Designing a minibinder against a bacterial SWIM-type domain-containing protein

This site on a bacterial SWIM-type domain-containing protein posed a problem of mixed chemistry. Small nonpolar patches lay among acidic and basic side chains, spread over loops, strands and helices, and a 91-residue helical binder had to accommodate them all. Every structure and binding outcome here was computed, and none was measured.

Target sequence: MGQSIEFDVRDPTLVECRVTFVKSGDNLSVFCTCEMGRRQQYCAHRLDILRGDTSGIVSDNVAEAASIGQWAVGTDVYSAMLEIEQCEHRAAEADRRLDEAKLRLGVAMRD

Starting binder: SEEKKERIEKKKEIARKIIREIIEVVESGRRLSEEELREYAERIAEEIKKNPEDWEEVADILDDVYDRSYDYRIKKYIKELREMIEELLSQ

Modelled complex:
Amino acid sequence: MGQSIEFDVRDPTLVECRVTFVKSGDNLSVFCTCEMGRRQQYCAHRLDILRGDTSGIVSDNVAEAASIGQWAVGTDVYSAMLEIEQCEHRAAEADRRLDEAKLRLGVAMRD
Amino acid sequence: SEEKKERIEKKKEIARKIIREIIEVVESGRRLSEEELREYAERIAEEIKKNPEDWEEVADILDDVYDRSYDYRIKKYIKELREMIEELLSQ
């Protein structure tokens, strides 16, 4: 027996969309009506709610977002989300180290 | 005034459209060149130069996107976009 929670979302650029989470057994399906979601591709509207960020939710049911975290545990969706977060962290660290290396080179070349 | 509010809202919508384009590039796995980002900055700066006092309200949109994004590349592009606009406005 499946359960479904639906949120109306508005992002900082005023894109308005509907994000739907469907729990069926141990499986979680997530849909978004935005352009990327209609193409069955990644979008931040879905990921933000999965990570517990409710700032974009404009529907009356913000409290239901707590259920999404519970539904996601152990799913392929949650695993993919964690991998994205790890990759984002590594990319930011690599960029910081590159900036530091360029600074060191610039200092070393001065004189 | 109602005229001032409408003026600022038009500039905000220009900024929103540009930010949406940036997000779509990043989410599709593509990258923006420095030249492409500069062209975006020039489009926004051109509108802001007409009434420079409008920048604060338009910049709030960039700041909100920056603050709410978890995506490293989006945060980087928005920060760079903001810096380029401010550089152009100081000329």
């Amino acid at each position: 027996m499946g359960q479904s929670i639906e949120f109306d979302v508005r992002d900082p650029t005023l894109v308005e969309c509907r994000v739907t989470f469907v729990k069926s057994g141990d499986n979680l399906s997530v849909f978004c009506t935005c352009e990327m979601g209609r193409r069955q591709q990644y979008c931040a509207h879905r990921l933000d709610i999965l990570r517990g960020d409710t700032s974009g939710i404009v529907s009356d049911n913000v409290a239901e977002a707590a259920s999404i975290g519970q539904w996601a545990v152990g799913t392929d969706v949650y695993s993919a989300m964690l991998e994205i977060e790890q990759c984002e962290h590594r990319a930011a660290e690599a960029d910081r180290r590159l900036d530091e290396a360029k600074l060191r080179l610039g200092v070393a070349m001065r004189d | 005034s109602e005229e001032k509010k409408e003026r600022i809202e038009k500039k905000k919508e220009i900024a929103r459209k540009i930010i949406r384009e940036i997000i779509e590039v990043v989410e599709s796995g593509r990258r923006l060149s420095e030249e492409e980002l500069r062209e975006y900055a020039e489009r926004i700066a051109e509108e802001i130069k007409k009434n420079p006092e409008d920048w604060e309200e338009v910049a709030d949109i960039l700041d909100d996107v920056y603050d709410r994004s978890y995506d490293y590349r989006i945060k980087k592009y928005i920060k760079e976009l903001r810096e380029m606009i401010e550089e152009l406005l100081s000329q």

Each variant was compared with the parent sequence, meaning the best design up to that point.

1. R16N, I19V, I23L and E27K changed the binder's first helix. Arg16 had rested on the target's Thr13 and Leu14, Ile19 on Thr13, and Ile23 had grazed Thr13. Glu27 had met the target's Tyr42 and Cys43 and hydrogen-bonded to the Ala44 backbone. The variant was likely a far poorer binder than its parent. No reliable pose emerged, so no single mutation could be blamed.

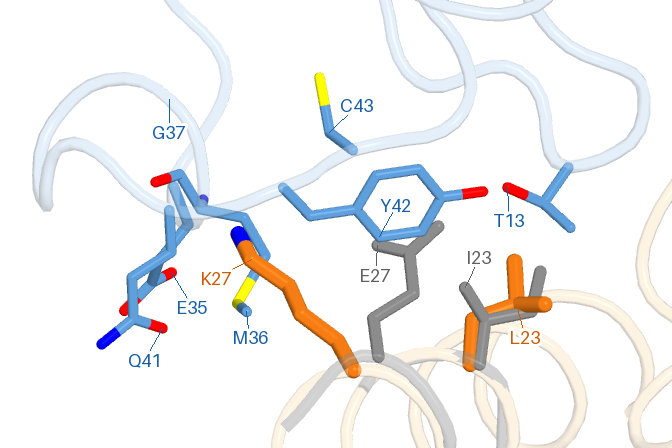
E27K and I23L, overlaid on the parent's pose near target Thr13, Tyr42 and Cys43, with old side chains gray, new ones orange and target residues blue. These views use one predicted model apiece and draw its polar contacts as dashes; only those that persist from model to model count as bonds in the text.

2. I78L altered a residue in the binder's fourth helix that had no stable contact with the target. It was likely a wash. Leucine made no lasting contact either, and the parent was kept.

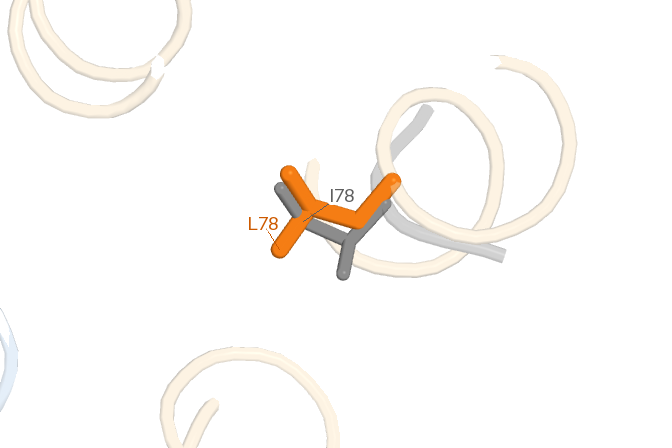
I78L, with no target residue close enough to draw.

3. I19E, Y70R, Y72H and K76L came together. Ile19 had touched the target's Thr13, while Tyr70, in a binder loop, had lain against Asp48, Arg51 and Asp53, hydrogen-bonding to the last. In the fourth helix, Tyr72 had engaged the target's Glu88, Ala91, Ala92 and Asp95, and Lys76 had brushed Asp95. The set was predicted to strongly disfavor binding. Without a dependable pose, its parts could not be judged separately.

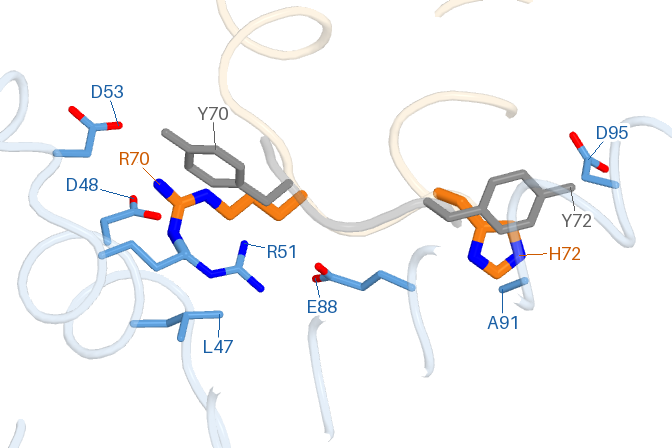
Y70R and Y72H near target Arg51, Asp53, Glu88 and Asp95.

4. R20I, E24L, V65M and R68K spanned the binder's first and third helices. Arg20 had contacted the target's Thr13 and Val15, hydrogen-bonding to the Thr13 backbone, and Glu24 had touched Met36 and formed a salt bridge with Arg39. Val65 and Arg68 had met the target's Pro12, with Arg68 also hydrogen-bonding to Ser55. These mutations were expected to weaken binding greatly. The complex could not be modelled with confidence, leaving the cause open.

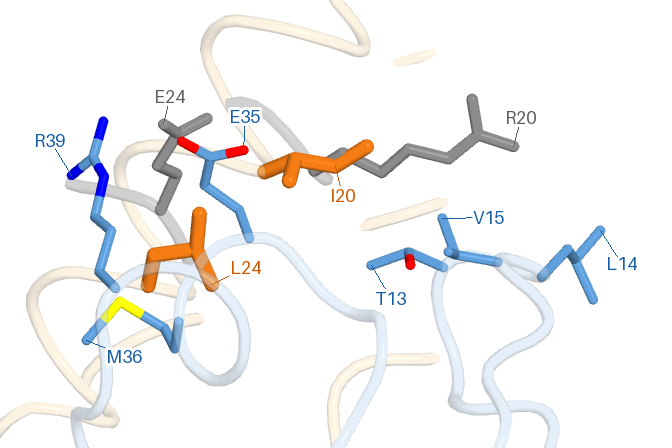
R20I and E24L near target Thr13, Val15, Met36 and Arg39.

5. D64L replaced a third-helix aspartate that had only skimmed the target's Pro12. The result was likely a better binder and became the parent. Leu64 settled against Pro12, and the binder's Lys76 gained contact with the target's Asp95. Proline's nonpolar ring probably suited a hydrocarbon neighbor better than a carboxylate, which is costly to strip of water.

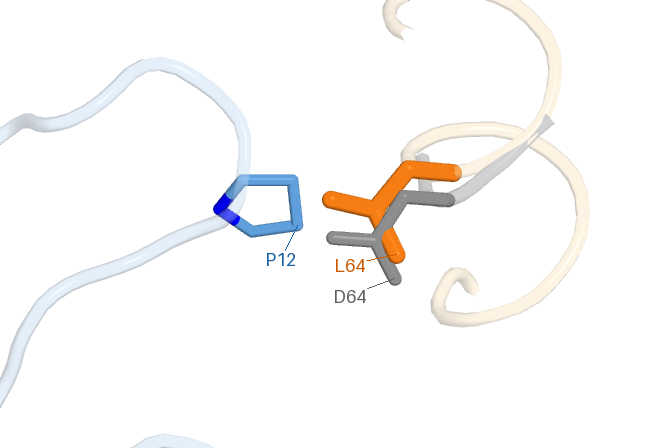
D64L beside target Pro12.

6. Y72H was tested alone. The binder's Tyr72 had lain against the target's Ala91, Ala92 and Asp95, with a hydrogen bond from its own backbone to Glu88. The mutation was likely an improvement and was carried forward. His72 kept those contacts and added packing and a side-chain hydrogen bond with Glu88, perhaps because the smaller ring placed a donor near that acid. The binder's Tyr70 also shifted from Asp48 and Asp53 toward Glu88.

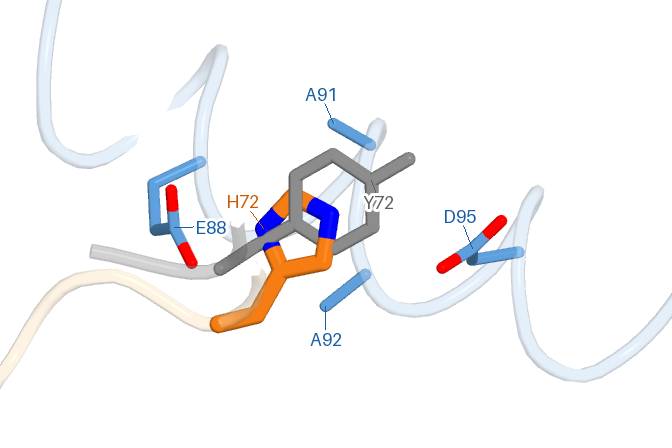
Y72H among target Glu88, Ala91, Ala92 and Asp95.

7. I19L, I22V, E24F and I61V were combined. The binder's Ile19 had rested on the target's Thr13, Ile22 had no stable partner, and Ile61 had grazed Pro12. In this parent, Glu24 sat near the target's similarly charged Glu35. The combination favored binding in the prediction, and all four mutations were kept. Phe24 lay against Met36, and the binder's Val65 gained contact with Pro12 and Thr13. Leu19 only brushed Thr13, while Val22 and Val61 had no steady contacts. Trading charge repulsion for nonpolar packing at position 24 was a plausible explanation, but that change was not isolated.

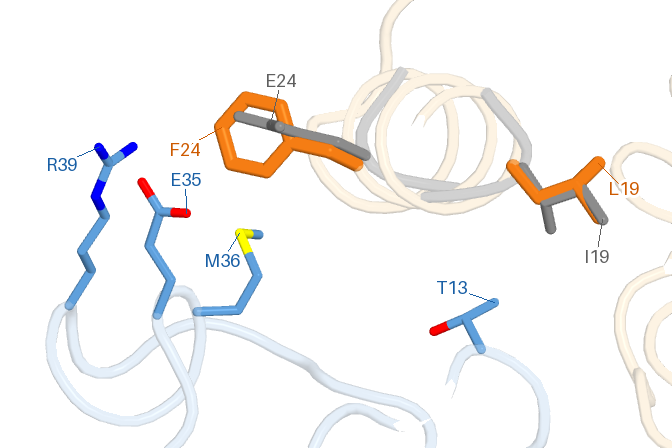
E24F and I19L near target Thr13, Glu35, Met36 and Arg39.

8. F24L exchanged the binder's ring against target Met36 for a branched side chain. It was expected to leave binding about as it was, and the parent stayed. Leu24 touched both Met36 and Glu35, and the binder's Glu27 picked up Cys43. Aromaticity appeared unnecessary here.

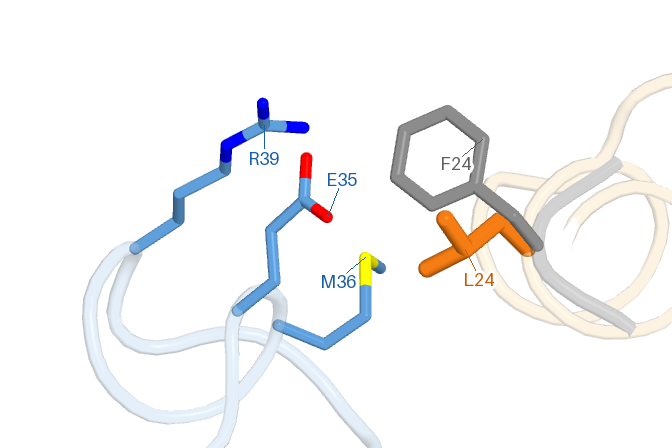
F24L near target Glu35, Met36 and Arg39.

9. L19Y, R68E, Y70F and H72E followed. The binder's Leu19 had brushed the target's Thr13, and Arg68 had contacted Pro12 and hydrogen-bonded to Ser55. Tyr70 now lay among the target's Leu47, Arg51, Glu85 and Glu88, and His72 against Glu88 and its helical neighbors. The variant was likely a much poorer binder, and it gave no trustworthy pose. An acid at position 72 might have repelled Glu88 and Asp95, though any of the mutations could have contributed.

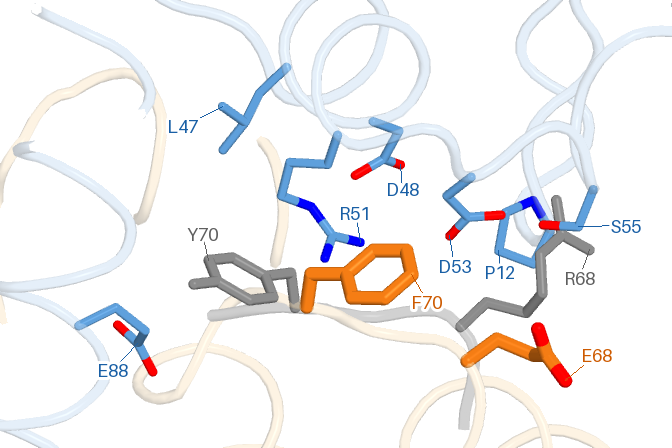
Y70F and R68E, overlaid on the parent's pose near target Pro12, Arg51, Ser55 and Glu88.

10. Y70L changed the binder's loop tyrosine, which had touched the target's Leu47, Arg51, Glu85 and Glu88. It was likely a major setback. Leu70 retained only Arg51, suggesting that leucine lacked the reach and broad face needed to span this partly charged patch.

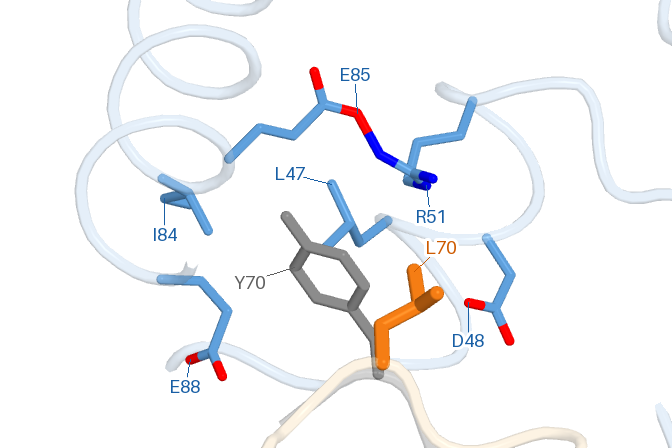
Y70L near target Leu47, Arg51, Glu85 and Glu88.

11. L19P, I23V, Y70R and D71G altered the binder's first helix and the same loop. Leu19 and Ile23 had skimmed the target's Thr13, Tyr70 had occupied the patch around Arg51, and Asp71 had sat near the like charge of Glu88. Together they were predicted to disfavor binding heavily. No convincing pose was found. Proline can disrupt a helix and glycine can loosen a loop, but neither was tested alone.

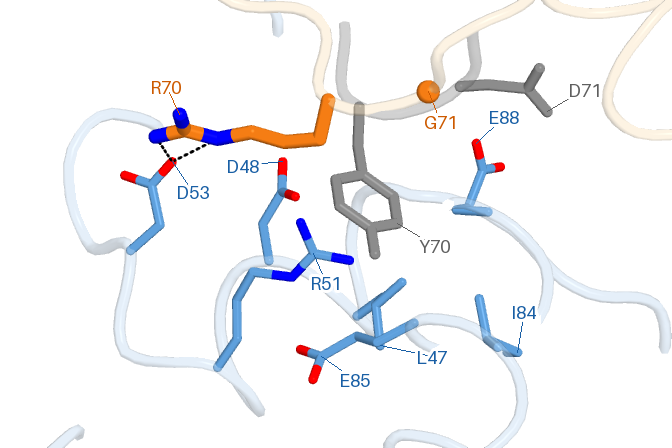
Y70R and D71G near target Leu47, Arg51, Glu85 and Glu88.

12. N51H, L64E, H72Y and I74V made up this variant. The binder's Asn51 and Ile74 had no steady target contacts, Leu64 had rested on Pro12, and His72 had hydrogen-bonded to Glu88. The set was expected to weaken binding. His51 and Val74 stayed clear of the target, and Glu64 still touched Pro12. Tyr72 lacked the side-chain bond to Glu88, bonding to Asp95 instead. The binder's Tyr70 moved from Leu47 and Glu85 back toward Asp48 and Asp53, and Val65 lost Thr13. Restoring an acid at 64 and tyrosine at 72 plausibly undid the earlier gains, in unknown proportions.

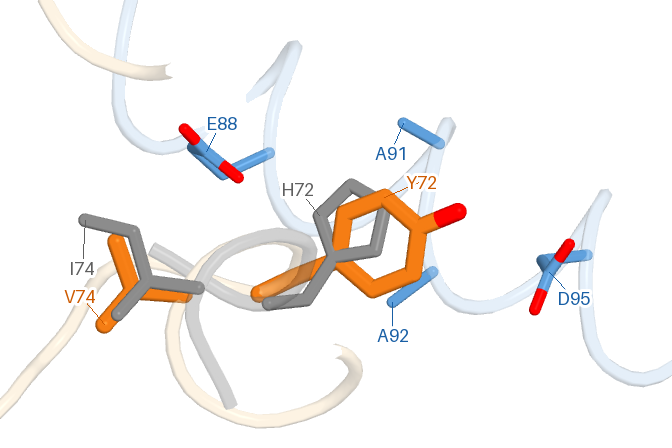
H72Y and I74V, shown with target Glu88, Ala91, Ala92 and Asp95.

13. V65R replaced the binder's valine against target Pro12 and Thr13. This was likely a far poorer binder than the parent. Arg65 kept Pro12 but lost Thr13, which the binder's Leu19 now met more fully. A long, charged side chain probably fitted badly where a compact, nonpolar one had sat.

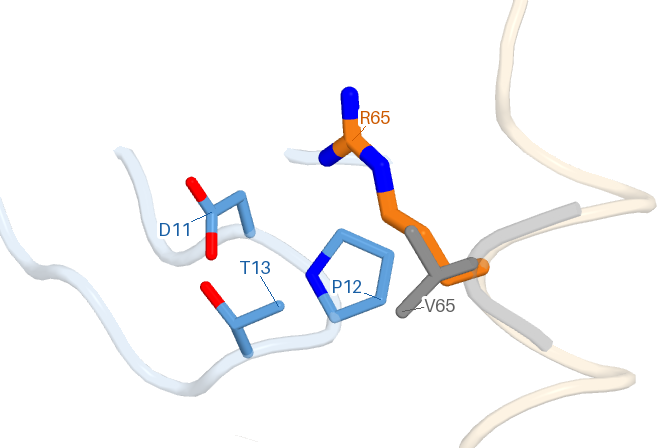
V65R near target Asp11, Pro12 and Thr13.

14. Y70R, this time alone, replaced the binder's ring among target Leu47, Arg51, Glu85 and Glu88. It was likely a setback. Arg70 formed a salt bridge with Asp53, but sat against the similarly charged Arg51 and gave up the other contacts. As with leucine, the lost coverage seemed to matter, and the new ion pair did not make up for it.

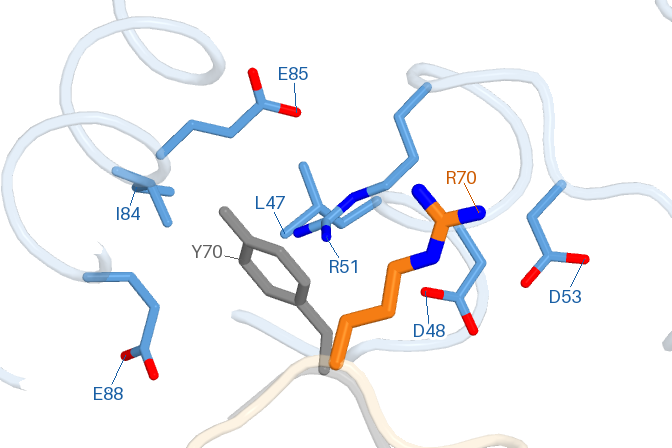
Y70R near target Leu47, Arg51, Asp53 and Glu88.

15. I48V shortened a residue in the binder's second helix that had no lasting target contact. Its predicted influence on binding was neutral, and the parent was retained. Valine likewise stayed out of the interface.

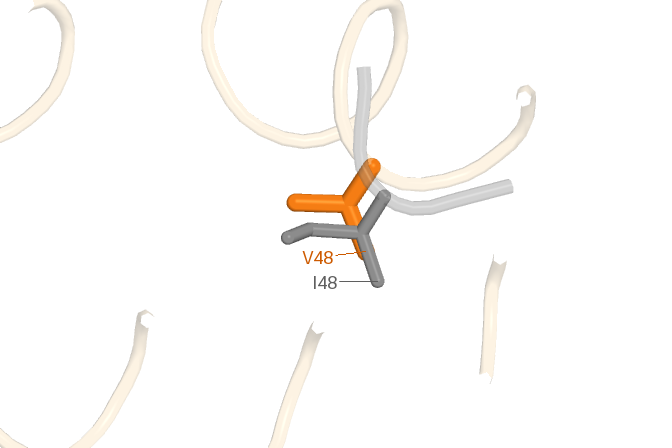
I48V, with no target residue within drawing range.

16. E27L replaced the binder glutamate that had touched the target's Tyr42 and hydrogen-bonded to the Ala44 backbone. It was expected to weaken binding sharply. Leu27 kept Tyr42 and reached Met36, but the hydrogen bond vanished and the binder's Tyr70 lost Leu47. Added nonpolar contact apparently could not replace an acceptor for that backbone NH.

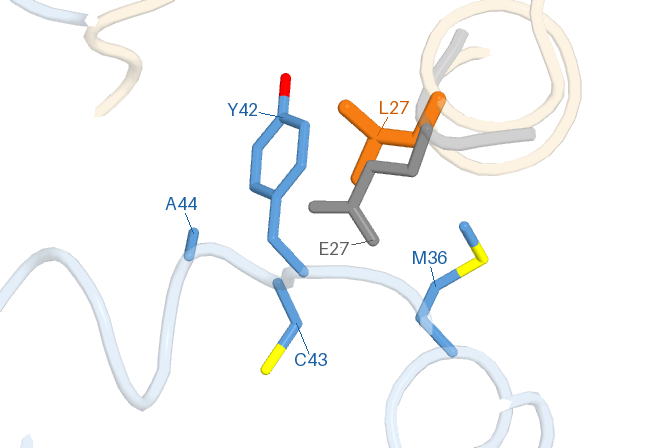
E27L near target Met36, Tyr42, Cys43 and Ala44.

17. R20I changed the binder arginine that had lain on the target's Thr13 and Val15 and hydrogen-bonded to the Thr13 backbone. The variant was likely a poorer binder. Ile20 preserved the packing but could not donate the hydrogen bond, which probably explained the decline.

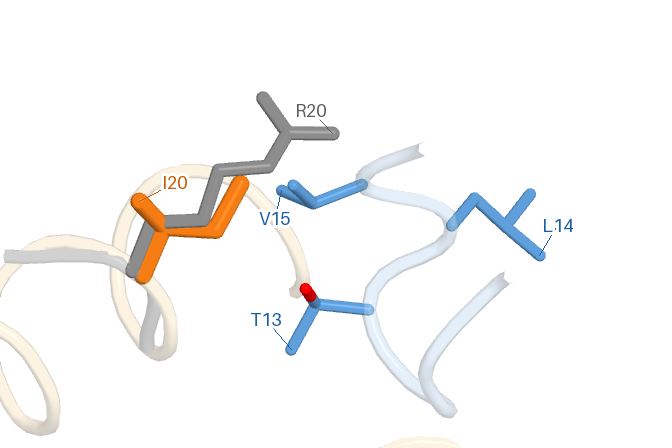
R20I near target Thr13, Leu14 and Val15.

The best design overall was variant 7, which carried I19L, I22V, E24F, I61V, D64L and Y72H. It had a confidently modelled interface and was predicted to bind far better than the starting design.

Final binder: SEEKKERIEKKKEIARKILREVIFVVESGRRLSEEELREYAERIAEEIKKNPEDWEEVADVLDLVYDRSYDHRIKKYIKELREMIEELLSQ

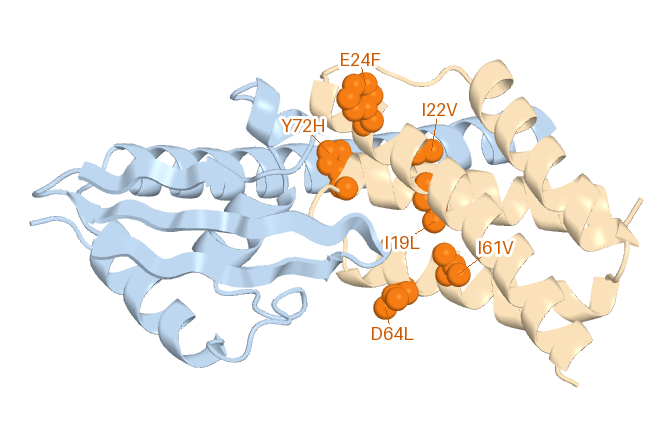
The final complex, with the target pale blue, the binder pale orange and side chains that differ from the start shown as orange spheres.

The predictions favored nonpolar binder side chains on the target's nonpolar spots: leucine at 64 and a compact valine at 65 around Pro12 and Thr13, and phenylalanine or leucine at 24 against Met36. Where the target offered backbone hydrogen bonds, they favored polar partners, with Arg20 for Thr13 and Glu27 for Ala44. Tyrosine at 70 best covered the patch around Leu47 and Arg51, and histidine at 72 suited Glu88. The binder's Arg16, Arg68 and Lys76 also contacted the target, the last through salt bridges with Asp95 and Asp99, but none was varied alone.

The models argued against swapping those backbone hydrogen bonds for hydrophobic packing, placing charged residues beside the target's Pro12, and replacing the binder's Tyr70 with leucine or arginine. Conservative changes away from the interface, at binder positions 48 and 78, made little predicted difference.